Target, a bacterial DUF3764 domain-containing protein: MRLLMNAELSKTYADWKKVYDGHKWARDEANMKEILVGWCEEDQRIHVCFEVESMEVMEKFMEKHAEVIASSGHKQETTVVKILSDS

Starting nanobody (VHH), numbered sequentially along the chain: EVQLLESGGGLVQPGGSLRLSCAASGFTFDEFGMSWVRQAPGKGPEWVSGISGSGGRTYYADSVKGRFTISRDNSKNTLYLQMNSLRAEDTAVYYCARGTFRIIGLGEEYRGQGTLVTVSS

Folding the sequences together gives this model.
Amino acid sequence: MRLLMNAELSKTYADWKKVYDGHKWARDEANMKEILVGWCEEDQRIHVCFEVESMEVMEKFMEKHAEVIASSGHKQETTVVKILSDS
Amino acid sequence: EVQLLESGGGLVQPGGSLRLSCAASGFTFDEFGMSWVRQAPGKGPEWVSGISGSGGRTYYADSVKGRFTISRDNSKNTLYLQMNSLRAEDTAVYYCARGTFRIIGLGEEYRGQGTLVTVSS
Repeated sequence: MRLLMNAELSKTYADWKKVYDGHKWARDEANMKEILVGWCEEDQRIHVCFEVESMEVMEKFMEKHAEVIASSGHKQETTVVKILSDS
Repeated sequence: EVQLLESGGGLVQPGGSLRLSCAASGFTFDEFGMSWVRQAPGKGPEWVSGISGSGGRTYYADSVKGRFTISRDNSKNTLYLQMNSLRAEDTAVYYCARGTFRIIGLGEEYRGQGTLVTVSS
């Protein structure tokens, strides 16, 4: 399944992206494949799309790595997730 | 079959407190994050709070932060919402839902029937 996520940041996109890029090993371990990642100037939010096996994989990833995700400036309470088809 | 049953709603004065409960069955409760969503009369659903599957992480909408506390007891398959310093604006039907965050595209079968909270003098 594909999960399209967006959220506010408490830091700059550049600061967030540095933490995000350095965390690829964790996404690889969870078999979470990046489809796209970017900053949207109009809504002032990050937009990220992953291919994952299930919502459970995403939930467990966010729980396991919550400290790293918080340190990135991702304001987790602002997160919106859309479930997309795989193709 | 996913089943969620909310309870603990009622009439309370402004500044009062209520504790909502949600009994869950039909899925492995500790494998999923959970949330509370509320719907005021004539309004769309509003995500209120979320909690991770283990209960180790909690999240709140700005409108309730500092007043509401989400928790869970995985041994009892039960989700809770402690609501303090209640305001008239908190009047709504409160639903528990499977999933930590606002999820669009997940069917309504993953939420309960709701419990009414009325905050009025």

All structures and binding outcomes here are predictions, with no experimental measurements behind them.

## Round 1

Predicted affinity went down for the variant with Ser52→Asp in CDR2 and Gly105→Leu in CDR3. The original residues had only grazed target Glu63 and Ile83, respectively, and the variant could not be placed reliably. A carboxylate beside Glu63 may have been repelled, but the leucine could also have been responsible. The starting design remained the current lead.

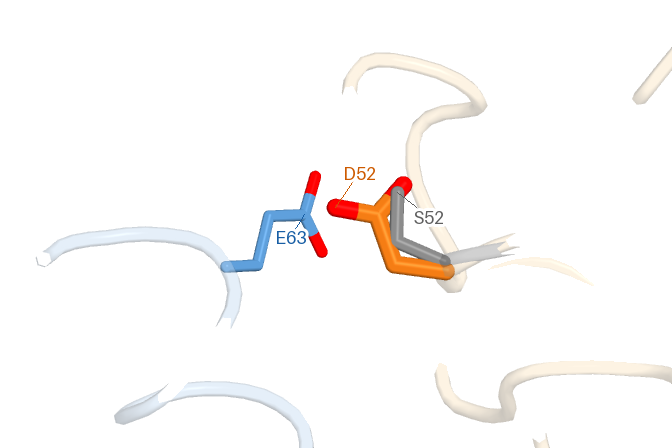
Ser52→Asp beside target Glu63, overlaid on the earlier pose, with the old side chain gray, the new one orange and target residues blue. In every panel, a dashed line is a polar contact in that particular model; the text follows the consensus of the predictions, so the two can differ.

## Round 2

Our calculations indicated that Thr28→Asp in CDR1 with Gly99→Ser in CDR3 disfavored complex formation. Thr28 had made no consistent contact, and Gly99 had only brushed target Glu59. Those sparse contacts did not explain the loss, and the variant had no dependable pose. Both mutations were dropped.

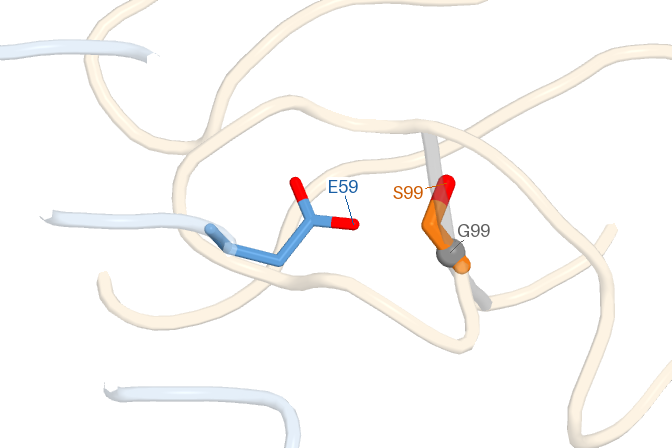
Gly99→Ser near target Glu59, overlaid on the earlier pose.

## Round 3

The CDR2 double mutant Gly53→Leu, Tyr59→Pro was expected to bind less avidly than the current lead. Binder Tyr59 had rested against target Gln76 and Glu77, while Gly53 lay just within reach of target Glu63. No convincing complex emerged, perhaps because proline removed the aromatic packing or leucine crowded the loop. Neither was kept.

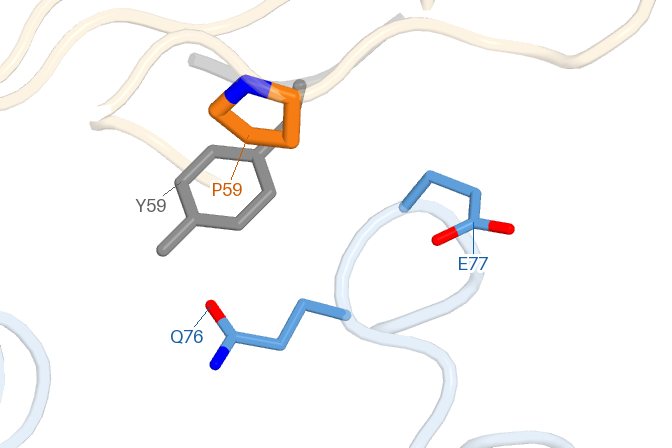
Tyr59→Pro with target Gln76 and Glu77.

## Round 4

Gly99→Ser alone left the binder's predicted hold on the target far looser, and was set aside. The glycine's faint contact with target Glu59 offered little explanation, and the variant's placement was uncertain. The starting CDR3 may have accommodated a side chain poorly at this point.

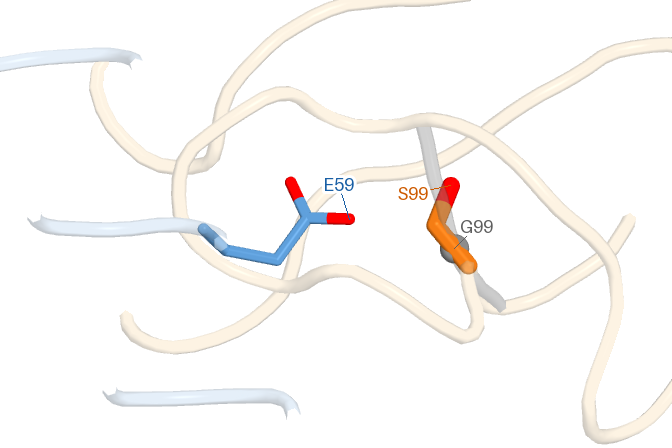
Gly99→Ser and target Glu59, with the variant superimposed on the earlier pose.

## Round 5

The variant with Arg98→Tyr and Thr100→Ile, both in CDR3, was predicted to bind better. Tyr98 lightly touched target Met55, where arginine had found no steady partner. Ile100 made a backbone hydrogen bond to target Glu59, which threonine had only skimmed, although binder Tyr59 lost its packing against target Glu77. The new bond suggested a better-seated loop, but neither mutation could be credited alone. Both entered the current lead.

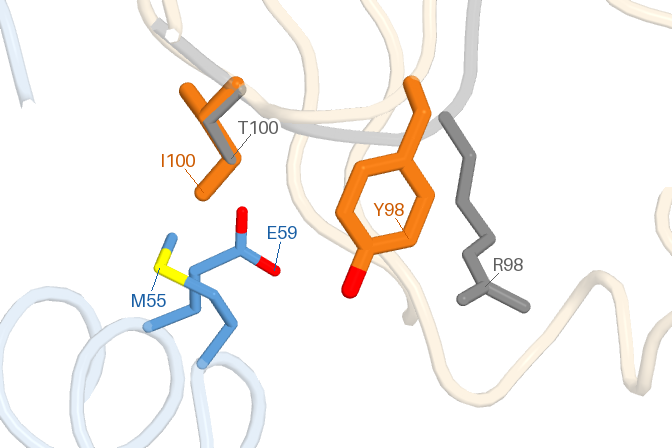
Thr100→Ile and Arg98→Tyr with target Met55 and Glu59.

## Round 6

Predicted affinity fell for the CDR3 variant Arg102→Tyr. Position 102 kept its main-chain hydrogen bond to target Val81, but its neighbors suffered: binder Ile103 came away from target Met55, Ile104 lost its backbone bond to target Ile83, and Leu106 stopped packing on that same residue. New packing between binder Glu31 and target Glu56 apparently did not compensate for disturbing CDR3 along the target strand. Arg102 stayed.

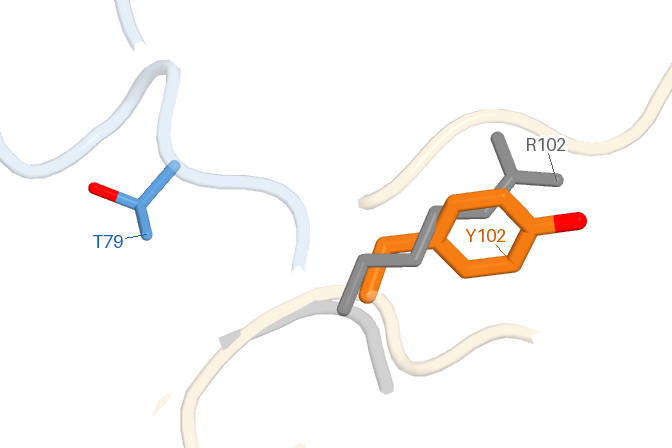
Arg102→Tyr with target Thr79.

## Round 7

Calculations indicated that Gly33→Arg in CDR1 with Leu106→Ile in CDR3 strongly disfavored the complex. Gly33 had offered a backbone hydrogen bond to target Glu59, and Leu106 had lain against target Ile83. The variant gave no reliable pose and was discarded. Despite its complementary charge, arginine may have been too large where the backbone approached so closely, though its effect was not isolated.

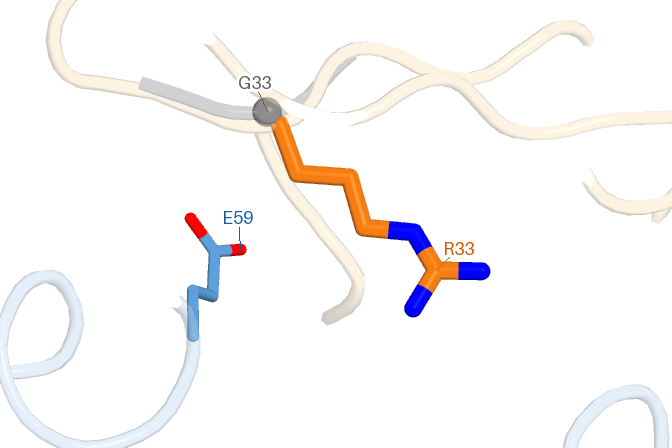
Gly33→Arg near target Glu59, overlaid on the earlier pose.

## Round 8

The mutant combining Ser52→Tyr with Phe101→Tyr in CDR3 was expected to bind about as well as the current lead. Ser52 had packed against target Glu63 and hydrogen-bonded to it. Tyr52 kept the packing, reached target Ala66 and bonded to target Gln76 instead. The ring at 101 stayed on target Met62 and Thr79 while exchanging Gln76 for Val81. These trades may have balanced out, and neither mutation was carried forward.

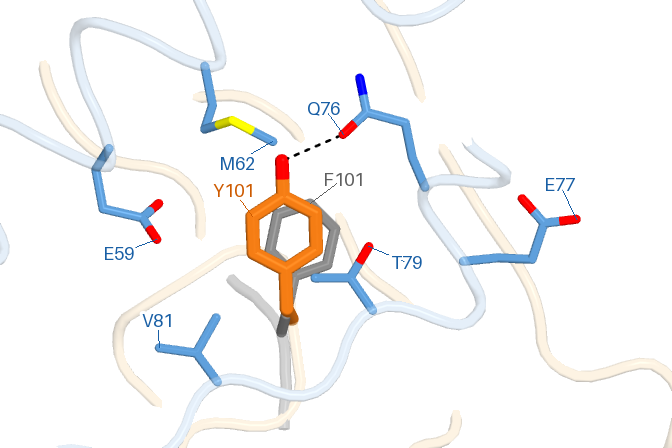
Phe101→Tyr among target Glu59, Met62, Gln76, Glu77, Thr79 and Val81.

## Round 9

Gly56→Asn and Arg57→Tyr in CDR2 tightened the modelled hold on the target. Arg57 had packed on target Ala66 alone, whereas Tyr57 covered both Glu63 and Ala66, about one helical turn apart. Asn56 made no lasting contact, giving up glycine's slight touch on Glu63. A broad ring against the helix was a plausible source of the gain, though the mutations were not separated here. Both joined the current lead.

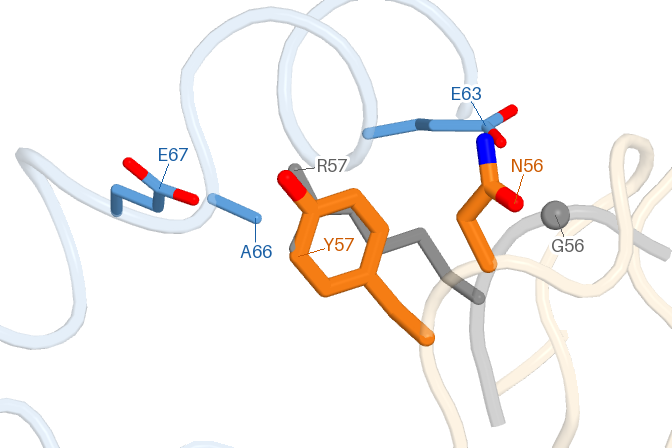
Arg57→Tyr and Gly56→Asn with target Glu63, Ala66 and Glu67.

## Round 10

The CDR3 variant Ile104→Gly was predicted to bind far worse. Ile104 had packed against target Val80 and Lys82 while its backbone paired with Val81 and Ile83 on the same strand. With glycine, no trustworthy pose remained. Removing a β-branched side chain probably cost both the packing and the preference for an extended backbone, and Ile104 was retained.

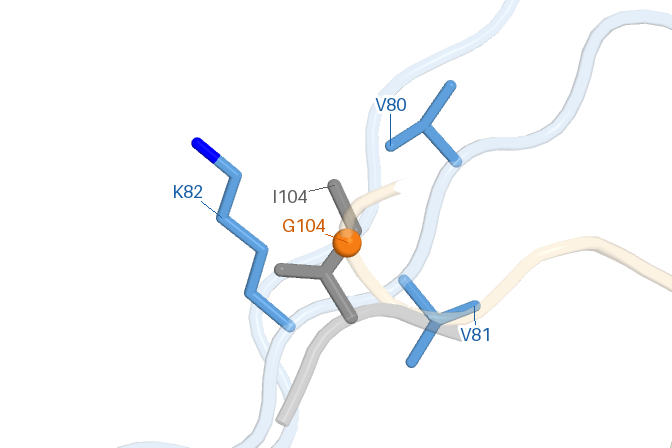
Ile104→Gly with target Val80, Val81 and Lys82.

## Round 11

Predicted affinity dropped sharply for Ser52→Arg, which was rejected. Arginine still packed against target Glu63, but lost serine's hydrogen bond and formed no salt bridge in return. An added contact between binder Phe101 and target Val81 did not rescue it. Hydrogen-bond geometry seemed to matter more here than opposite charge: the tyrosine in round 8 had also lost this bond, but had found another.

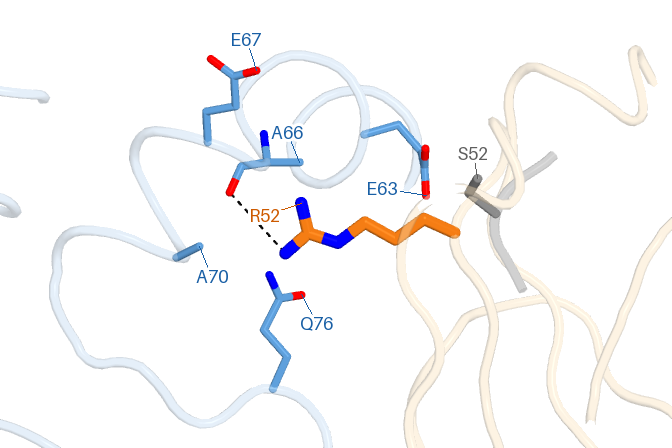
Ser52→Arg with target Glu63, Ala66, Glu67, Ala70 and Gln76.

## Round 12

Our calculations indicated that Ser52→Thr favored complex formation. Like serine, threonine packed on target Glu63 and hydrogen-bonded to it, so the contacts alone did not explain the gain. Its extra methyl group may have steadied the hydroxyl in a useful orientation. Thr52 became part of the current lead.

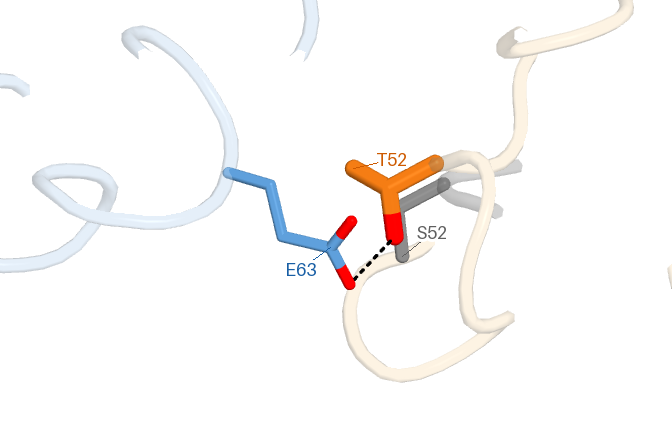
Ser52→Thr beside target Glu63.

## Round 13

The CDR3 mutant carrying Gly99→Ser and Ile103→Val was expected to bind less avidly than the current lead. Ser99, like glycine, only brushed target Glu59. Ile103 had spanned target Met55 and Ile83, while the shorter valine sat on Val81 and Ile83. Binder Tyr98, which by now packed on Met55, lost that contact too. Withdrawal from the methionine may have mattered in this setting, and the pair was not adopted.

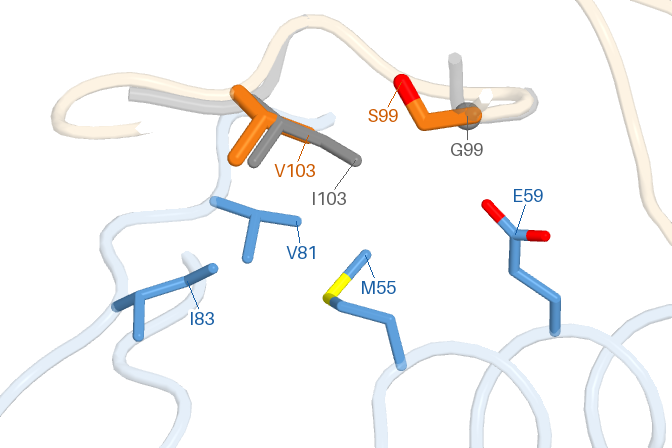
Ile103→Val and Gly99→Ser with target Met55, Glu59, Val81 and Ile83.

## Round 14

Tyr57→Asn with Ile103→Lys left the predicted hold much looser. Tyr57 had been lying against target Ala66 and Glu67, whereas asparagine scarcely reached Glu63 and Ala66. Lys103 replaced packing on target Met55 and Ile83 with glancing contacts to Met55 and Val81, and binder Ile104 lost its backbone bond to Ile83. Either the missing ring or a charge on a hydrophobic patch could have contributed. Both mutations were discarded.

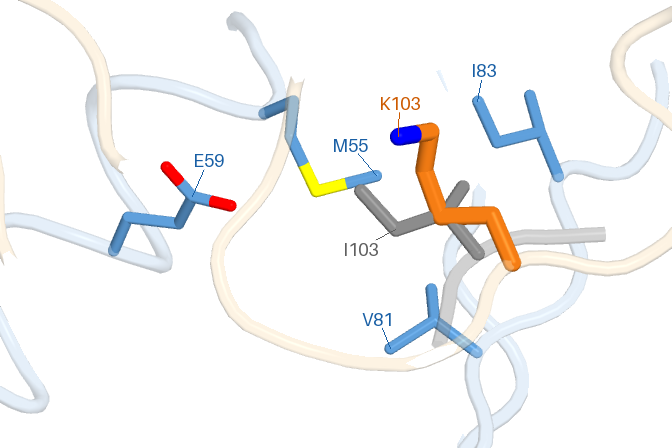
Ile103→Lys with target Met55, Glu59, Val81 and Ile83.

## Round 15

The variant with Gly99→Ser and Ile100→Pro was computed to bind far worse. Ser99 remained marginal to target Glu59. Pro100 still packed on that glutamate but lost the backbone hydrogen bond, consistent with proline having no amide hydrogen. Binder Phe32 and Tyr98 also came away from target Glu56 and Met55, respectively, and binder Ser54 lost its backbone bond to target Glu63. The disturbance thus reached all three CDRs, and the current lead stood.

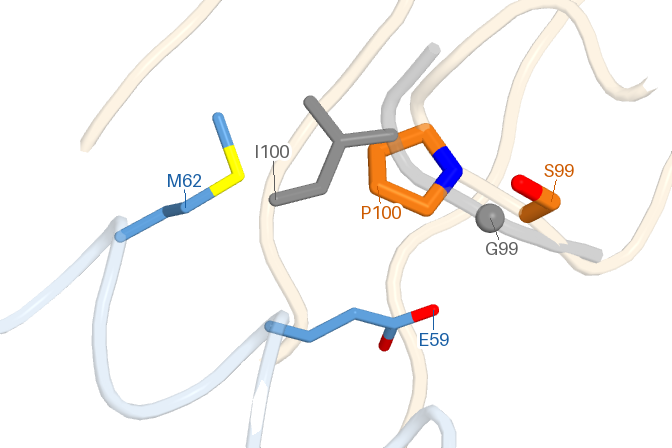
Ile100→Pro and Gly99→Ser with target Glu59 and Met62.

## Round 16

For the variant combining Phe32→Asn in CDR1 with Tyr98→Arg, Gly99→Ser and Ile103→Val in CDR3, predicted affinity went up. The contacts did not account for this. Asn32 only grazed target Glu56, where phenylalanine had packed, and Ser99 stayed at the fringe of target Glu59. Positions 98 and 103 both left target Met55, and Val103 remained on target Ile83 while binder Leu106 came off it.

Round 13 had applied Gly99→Ser and Ile103→Val to the same lead, so adding the mutations at 32 and 98 reversed the outcome, perhaps by changing how CDR1 and CDR3 fitted together. All four were carried forward.

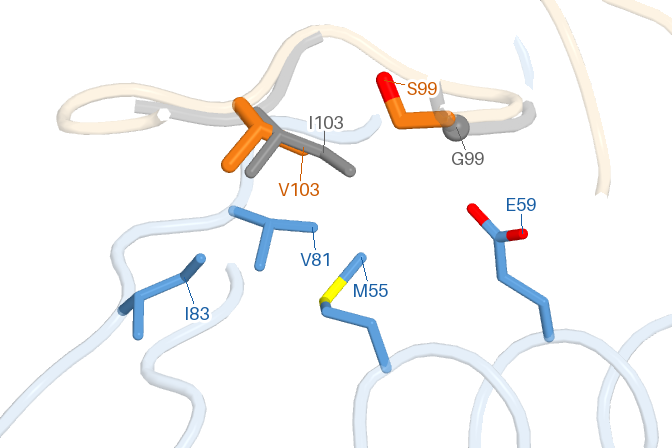
Ile103→Val and Gly99→Ser beside target Met55, Glu59, Val81 and Ile83.

## Round 17

Calculations indicated that Ile100→Lys strongly disfavored complex formation. Ile100 had both packed on target Glu59 and bonded to it through the backbone, but the lysine variant could not be positioned with confidence. A flexible, charged side chain may have supported the loop less well than a β-branched one, even beside an acidic partner. Ile100 stayed.

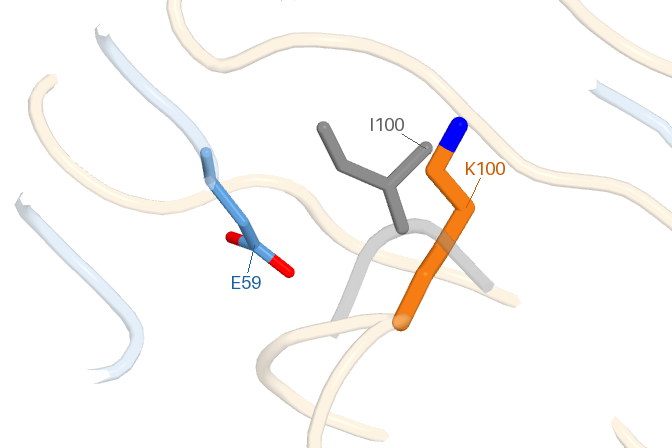
Ile100→Lys near target Glu59, overlaid on the earlier pose.

## Round 18

The Tyr57→Thr mutant was expected to bind far less avidly than the current lead. Tyrosine had covered target Glu63 and Ala66 and hydrogen-bonded to Glu67. Threonine made no persistent contact, and binder Ser54 lost its backbone bond to Glu63. This single mutation suggested that position 57 needed enough reach to meet the helix, and Tyr57 was kept.

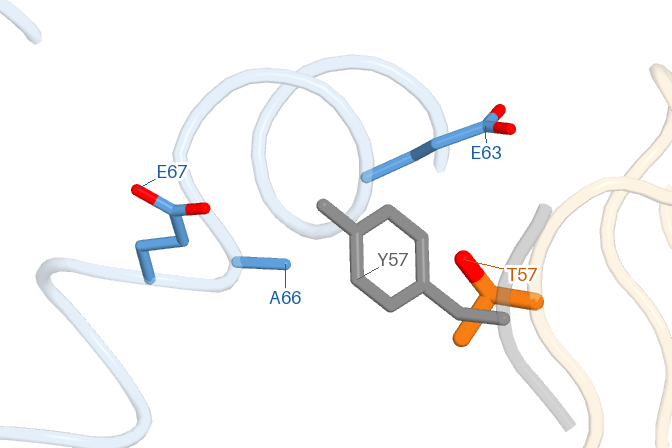
Tyr57→Thr with target Glu63, Ala66 and Glu67.

## Round 19

Thr52→Ser and Tyr57→Arg, both returns to starting residues, loosened the predicted hold. Ser52 preserved the contacts with target Glu63. Arg57 reached target Ala66 but lacked tyrosine's packing on Glu63 and bond to Glu67, and binder Ser54 again lost its backbone bond to Glu63. The result agreed with rounds 9 and 12, and neither reversion was retained.

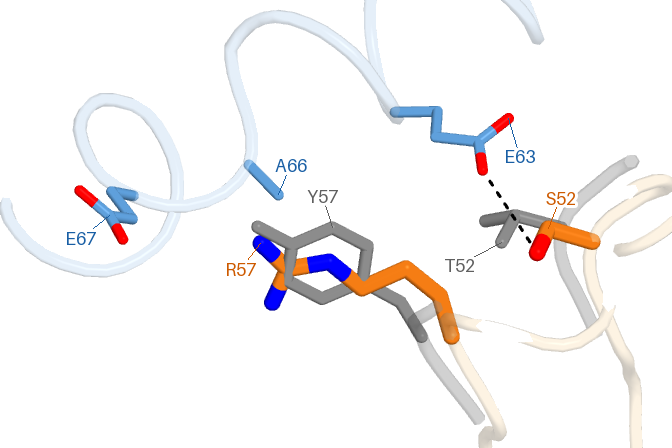
Tyr57→Arg and Thr52→Ser with target Glu63, Ala66 and Glu67.

## The resulting design

The best design came from round 16 and was predicted to bind far better than the start, with a confidently modelled interface. It carried Phe32→Asn, Ser52→Thr, Gly56→Asn, Arg57→Tyr, Gly99→Ser, Thr100→Ile and Ile103→Val.

Final sequence: EVQLLESGGGLVQPGGSLRLSCAASGFTFDENGMSWVRQAPGKGPEWVSGITGSGNYTYYADSVKGRFTISRDNSKNTLYLQMNSLRAEDTAVYYCARSIFRVIGLGEEYRGQGTLVTVSS

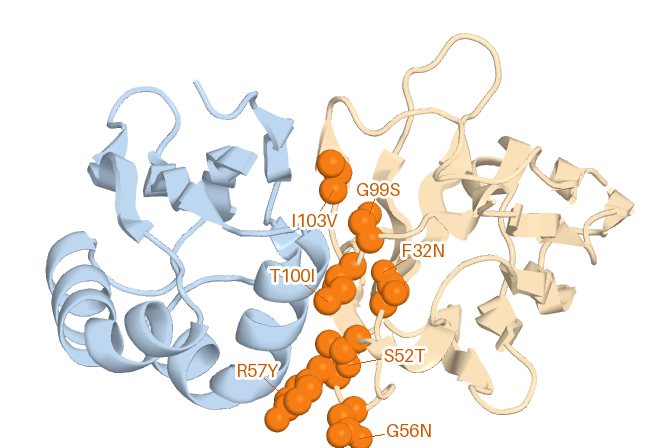
The final complex, with the target pale blue, the binder pale orange and side chains that differ from the start as orange spheres.

## What this target wants from a binder

The predictions favored a CDR3 running along the target's Val80–Ile83 strand, with the backbones of binder Arg102 and Ile104 bonded to target Val81. Branched hydrophobic side chains suited binder positions 100, 103 and 104, and an aromatic ring at 101 lay against target Met62, Gln76 and Thr79.

On the target's acidic helix, they favored well-placed hydrogen bonds and packing. The backbones of binder Gly33 and Ile100 engaged target Glu59, while small hydroxyl residues at 52 (preferably threonine) and 54 engaged target Glu63. Binder Tyr57 spanned target Glu63, Ala66 and Glu67. Alongside these, binder Tyr59 covered target Gln76 and Glu77, framework Trp47 also met Glu77, and binder Glu31 formed a salt bridge with target Lys60.

The predictions argued against adding positive charge at binder positions 52 or 100 merely because glutamates lay nearby, against shortening 57 or 104, and against tyrosine at 102. Arginine at 33, lysine at 103 and proline at 59 or 100 also looked unfavorable, though each was tested only in a pair. Ser99 was costly alone yet present in the best design, so it was favored only in the company of the other round 16 mutations.